The starting design was a 118-residue nanobody that lay against a helix of its target, a STAS/SEC14 domain-containing protein from Oceanicoccus sagamiensis, covering a hydrophobic patch with its framework face and CDR2 while CDR3 made polar contacts alongside. Every structure and outcome described here was computed, and none was measured.

Target sequence: MLKLKPPKLVVLMSIKSVWESKHQLYNLYLGKVGVDDLIEATLHFSGSAKADDLHTIICDWTLADIADMTVADLDRLVAHVGAWAKTSPDVKQAVVMPGDESRQGLASMYGFLSDNLPWQVEVFASLEEARAWLDA

Starting nanobody, numbered sequentially rather than by an antibody scheme: QVQLQESGGGLVQAGGSLRLSCAASGYTSIIDATGWYRQAPGKEREFVAAIFQNGNTFYADSVKGRFTISRDNAKNTVYLQMNSLKPEDTAVYYCAARPRRSGRRSYWGQGTQVTVSS

Target F112 was the centre of the site, surrounded by binder A33, Y37, F47, A50 and R98. Nearby, target M109 lay against binder F47, A50, F52 and F58, with F47 and F58 also reaching target V71. On the polar side, binder R98 formed a salt bridge with target D115 and hydrogen bonded to the backbone of target G111 and V121. Binder S106 also hydrogen bonded to D115.

The first mutant, R to N at position 105, was predicted to weaken binding severely. This CDR3 arginine had only grazed target D115, yet with asparagine in its place the nanobody could not be positioned with confidence. Losing a long, positive side chain near an acidic residue may have mattered, but so light a contact hardly explains an effect of this size.

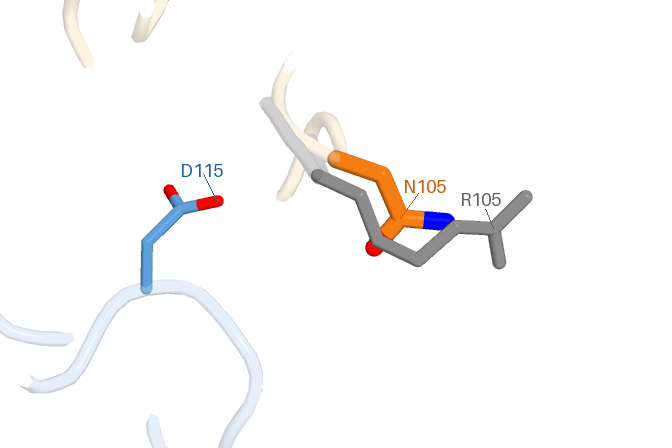
R to N at position 105 near target D115, overlaid on the earlier pose, with the old side chain in gray, the new one in orange and the target in blue. These views use one predicted model apiece and draw its polar contacts as dashes; the text counts only contacts that most of the models share.

Changing S to G at position 106 was favored by the calculation. Serine had rested on target D115 and hydrogen bonded to it through both backbone and side chain, whereas glycine scarcely met it. The gains came elsewhere: binder N54 hydrogen bonded to target E101, binder R98 added a salt bridge to target E122, and framework W108 settled against target N116. Perhaps the smaller, more flexible residue let CDR3 seat itself in a way that was worth more than the local hydrogen bonds. This mutant became the current lead.

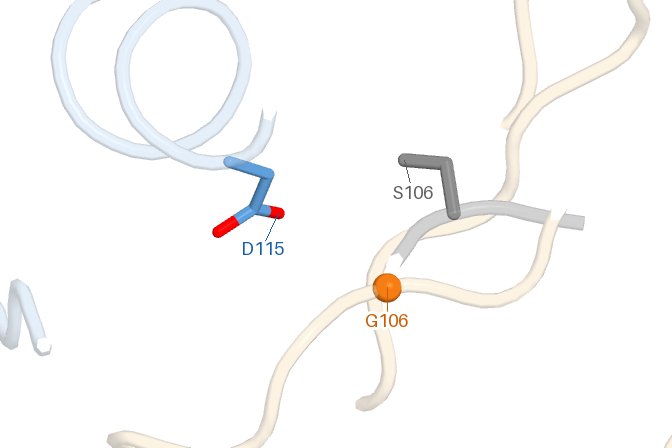
S to G at position 106, beside target D115.

On that background, R to L at position 98 was strongly disfavored by the calculation. The CDR3 arginine had been doing several jobs, lying along target G111, F112 and D115, hydrogen bonding to the G111 and V121 backbone, and pairing with both D115 and E122. Leucine offers hydrophobic surface but can reproduce none of the polar interactions, which probably explains why no reliable binding mode emerged.

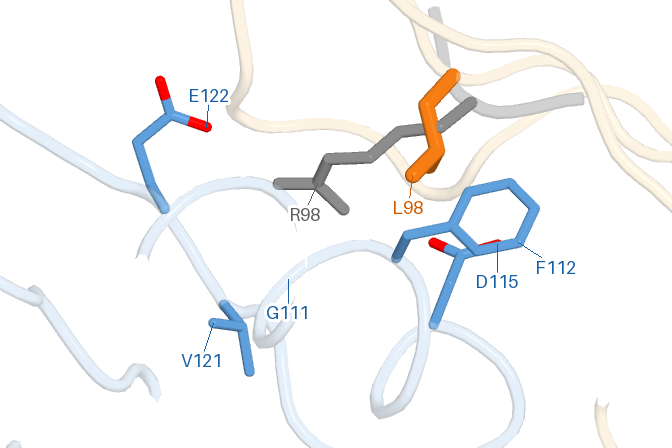
R to L at position 98, with target G111, F112, D115, V121 and E122.

A to T at position 33, in CDR1, also brought a large drop in predicted binding. The alanine methyl group had sat against target F112, and the threonine mutant gave no convincing complex. A likely reading is that the space around the phenyl ring was too snug for a branched side chain, or too apolar for its hydroxyl.

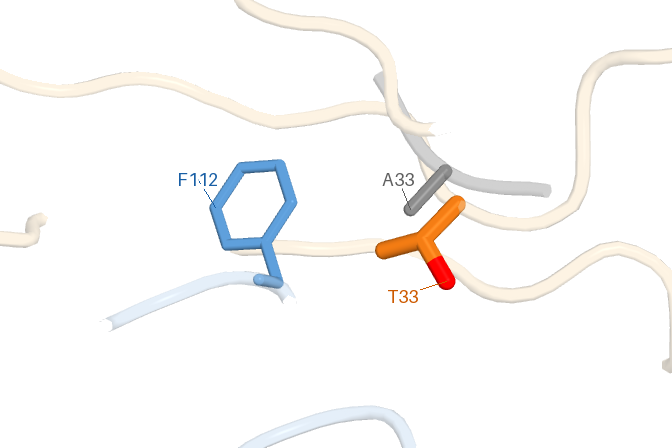
A to T at position 33, next to target F112.

G to R at position 106 was predicted to weaken binding relative to the current lead. Locally, arginine did much more than glycine: it lay against target F112 and D115, formed a salt bridge with D115, and hydrogen bonded to target N116 and the F112 backbone. However, binder N54 lost its bond to target E101 and binder W108 came away from N116. Both contacts had arrived with the glycine, which suggests that the bulky residue made its own interactions at the expense of the wider fit.

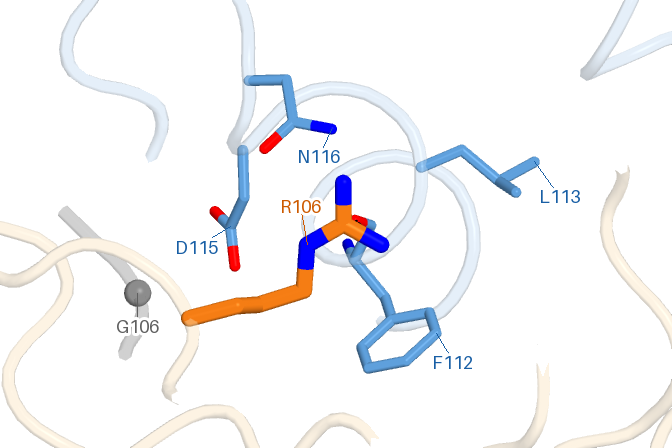
G to R at position 106, with target F112, L113, D115 and N116.

The calculation heavily disfavored F to W at position 58. In the current lead, this CDR2 phenylalanine rested on target V71 and M109. Tryptophan kept both and reached target L106 too, so the contacts alone do not account for the result. The larger ring may have been awkward to accommodate at this end of the hydrophobic patch.

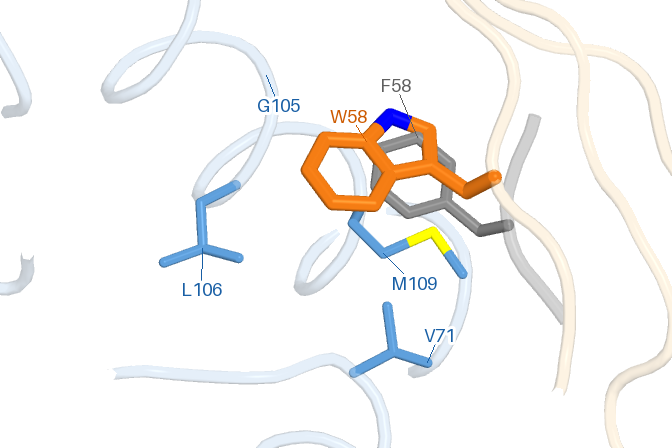
F to W at position 58, among target V71, G105, L106 and M109.

With N to E at position 54, also in CDR2, binding was expected to weaken. Asparagine had hydrogen bonded to target E101, while glutamate found no lasting partner. The mutation replaced a hydrogen bond donor with a carboxylate near another carboxylate, so repulsion may have added to the cost of the lost bond.

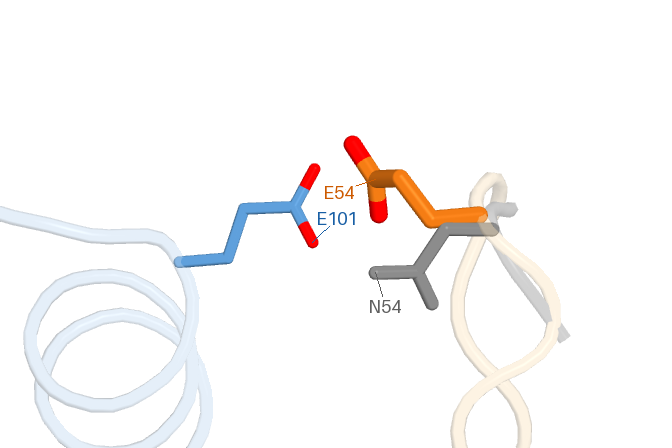
N to E at position 54, near target E101.

The mutant with R to S at position 105 was predicted to bind much more weakly. In the current lead, the arginine hydrogen bonded to the backbone of target L117, in the loop following the helix. Serine only brushed target D115 and L117. As with asparagine earlier, a shorter, neutral side chain seemed unable to stand in for arginine, whether for lack of reach or of charge.

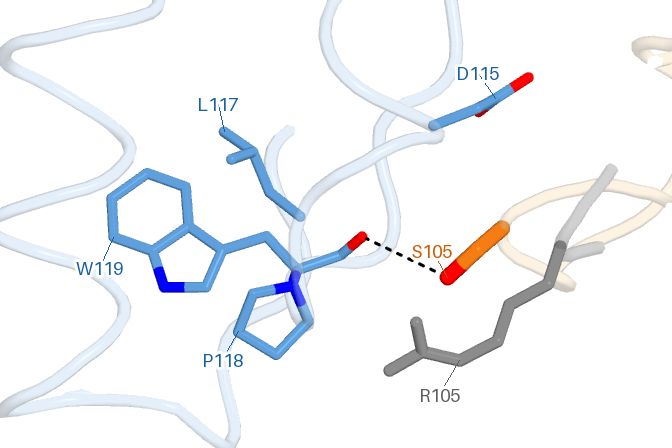
R to S at position 105, with target D115, L117, P118 and W119.

N to T at position 54 was disfavored by the calculation. Threonine stayed within glancing distance of target E101 but did not make asparagine's hydrogen bond. Since a neutral replacement fell short as well as an acidic one, the simplest inference is that the bond itself was useful, and that the asparagine amide had the length and geometry to make it.

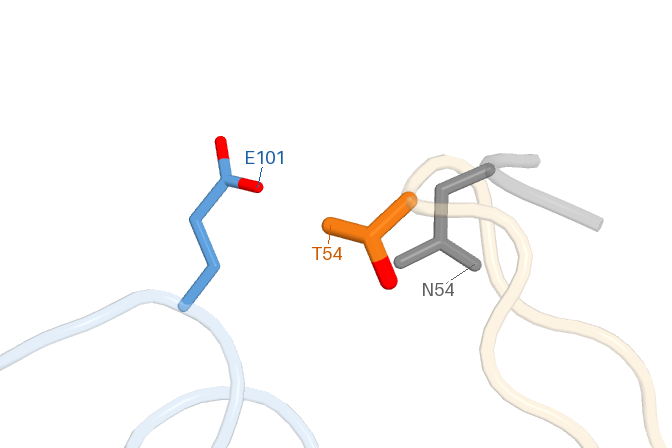
N to T at position 54, beside target E101.

Predicted binding fell sharply with F to Q at position 58. Glutamine still lay against target V71 and M109, but binder N54 no longer bonded to target E101, and binder W108 lost its hold on target N116. A polar amide is presumably a poor partner for valine and methionine. Taken with the tryptophan result, this suggests that both the size and the hydrophobicity of phenylalanine mattered.

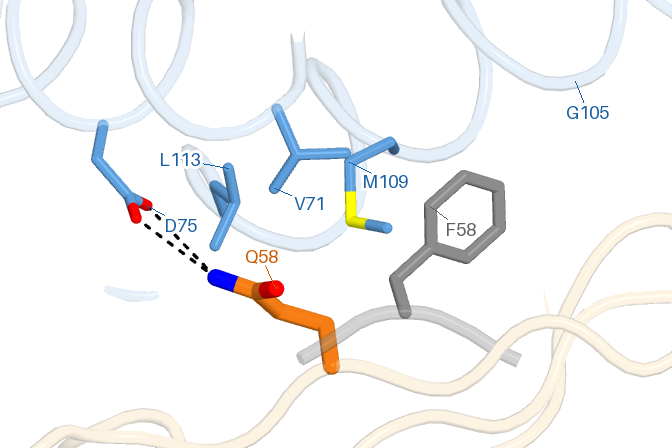
F to Q at position 58, with target V71, D75, G105, M109 and L113.

P to V at position 99 was predicted to strengthen binding. Neither residue made a persistent contact with the target, although binder A50 now gained contact with target M109. The effect was therefore probably indirect. Proline restricts the backbone, and removing it immediately after R98 may have let CDR3 adopt a more suitable shape. The current lead now carried both G106 and V99.

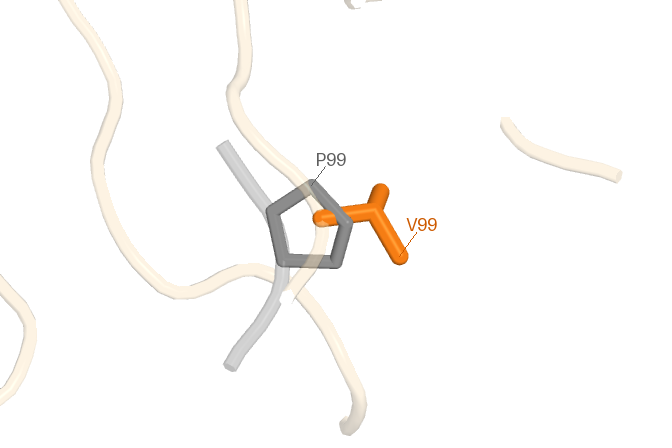
P to V at position 99, with no target residue close enough to be drawn.

R to L at position 98 was then tried on this new background, and was again strongly disfavored by the calculation. Without the arginine's salt bridges to target D115 and E122 and its bonds to the G111 and V121 backbone, the model once more gave no dependable placement. Changing the neighboring proline had evidently not made R98 dispensable.

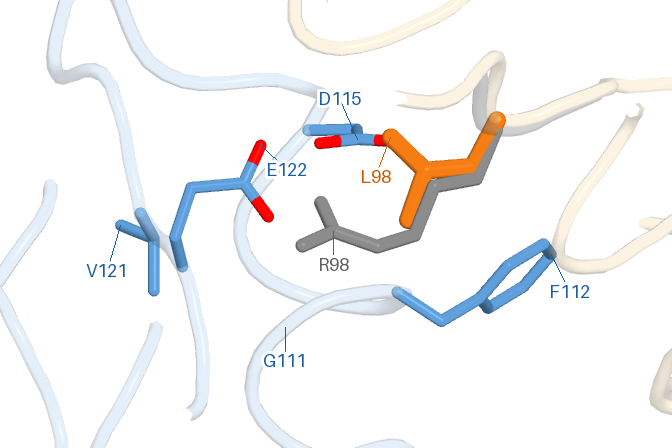
R to L at position 98, overlaid on the earlier pose, with target G111, F112, D115, V121 and E122.

Y to S at position 59 caused a large loss in computed binding. This CDR2 tyrosine had only skimmed target V71, and serine made no stable contact at all. The contact between binder A50 and target M109 also disappeared. The ring may have supported the part of the nanobody that presents A50 and F58, though the contacts give only indirect evidence for that.

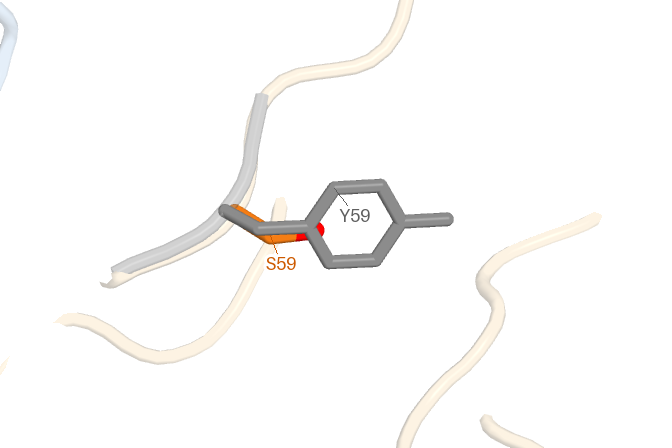
Y to S at position 59, with no target residue near enough to be shown.

R to K at position 105 was predicted to weaken binding. In the current lead, arginine made only light contact with target D115, L117 and P118. Lysine pressed against D115 and P118 and hydrogen bonded to the backbone of target W119, while binder R101 gained a salt bridge to target E122. These added contacts leave the decline unexplained. The penalty was smaller than for asparagine or serine on earlier backgrounds, consistent with positive charge supplying part of what arginine offered.

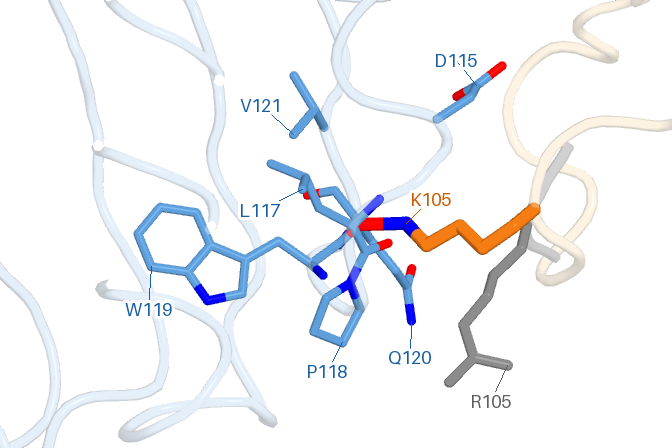
R to K at position 105, with target D115, L117, P118, W119, Q120 and V121.

T to L at position 34 left predicted binding essentially unchanged. Both residues made only marginal contact with target F112, so this CDR1 side chain seemed to matter little to the interface, in contrast to its neighbor A33. The mutation was not carried forward.

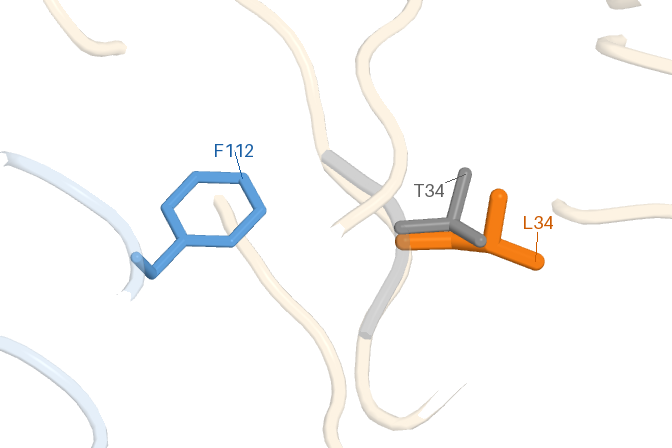
T to L at position 34, near target F112.

The calculation favored F to I at position 52, in CDR2. Phenylalanine had spread across target S108, M109 and F112, whereas isoleucine sat on target G105 and M109. Binder A96 now met target F112, and binder F58 gave up a contact with G105. The compact, branched side chain may have fitted the shallow surface at that glycine and let the helix settle better against the nanobody. This mutant, retaining G106 and V99, became the current lead.

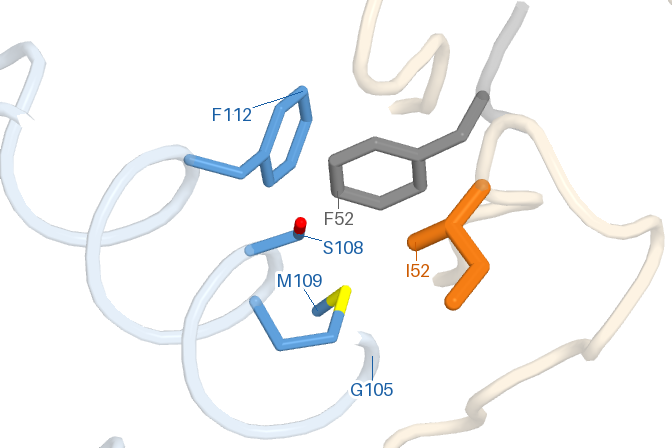
F to I at position 52, with target G105, S108, M109 and F112.

When G to R at position 106 was repeated in this design, it was again predicted to weaken binding. Where glycine had hardly reached target D115, arginine lay against it and hydrogen bonded to the backbone of target F112. Binder N54 also gained a bond to the backbone of target E101. But binder R101 lost its bond to the backbone of target V123, and binder R105 lost both its hydrogen bond and its packing at target P118. On both backgrounds, arginine here appeared to disturb contacts made by other residues.

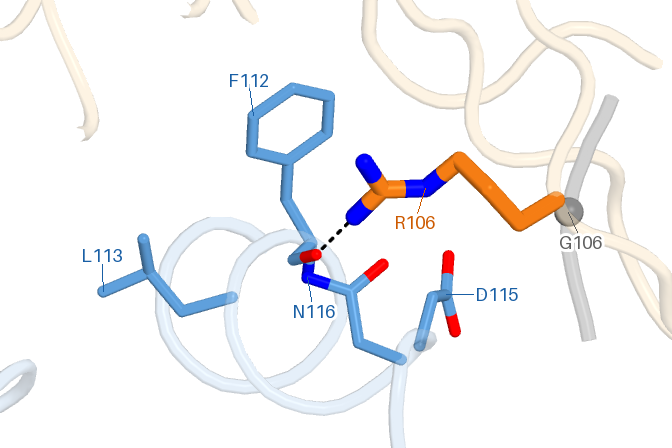
G to R at position 106 in the I52 background, with target F112, L113, D115 and N116.

The best design overall combined S to G at position 106, P to V at position 99 and F to I at position 52. It was predicted to bind far more strongly than the starting nanobody, and its interface was modelled with confidence.

Final sequence: QVQLQESGGGLVQAGGSLRLSCAASGYTSIIDATGWYRQAPGKEREFVAAIIQNGNTFYADSVKGRFTISRDNAKNTVYLQMNSLKPEDTAVYYCAARVRRSGRRGYWGQGTQVTVSS

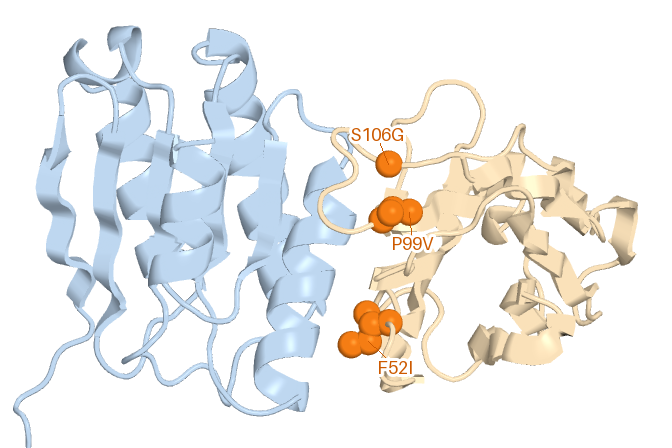
The whole final complex, with the target in pale blue, the binder in pale orange and the side chains that differ from the start as orange spheres.

For this target, the predictions favored a close-fitting hydrophobic surface over F112, M109 and V71. Binder A33, Y37, F47, A50 and A96 enclosed F112, while F47, A50, I52 and F58 covered M109, with F47 and F58 extending to V71. Among the residues tried, the preferences were a small alanine at 33, isoleucine at 52 and phenylalanine at 58, with tyrosine retained at 59.

Around that core, they favored arginines in CDR3, facing the target's acidic side chains and exposed backbone. Binder R98 anchored this region through target D115 and E122 and the backbone of G111 and V121. Binder R101 lay along target E122 to F124, and binder R105 reached target P118, while framework R45 and W108 met target N116. Asparagine was preferred at binder position 54, near target E101. Glycine at 106 and valine at 99 were favored despite little or no contact, probably through their effect on loop shape.

The predictions argued against replacing the arginines at 98 and 105, adding bulk at 33 or 106, and putting a larger or polar residue at 58. Extra contacts at a mutated residue were a poor guide on their own, since several mutants that gained them were still predicted to bind more weakly.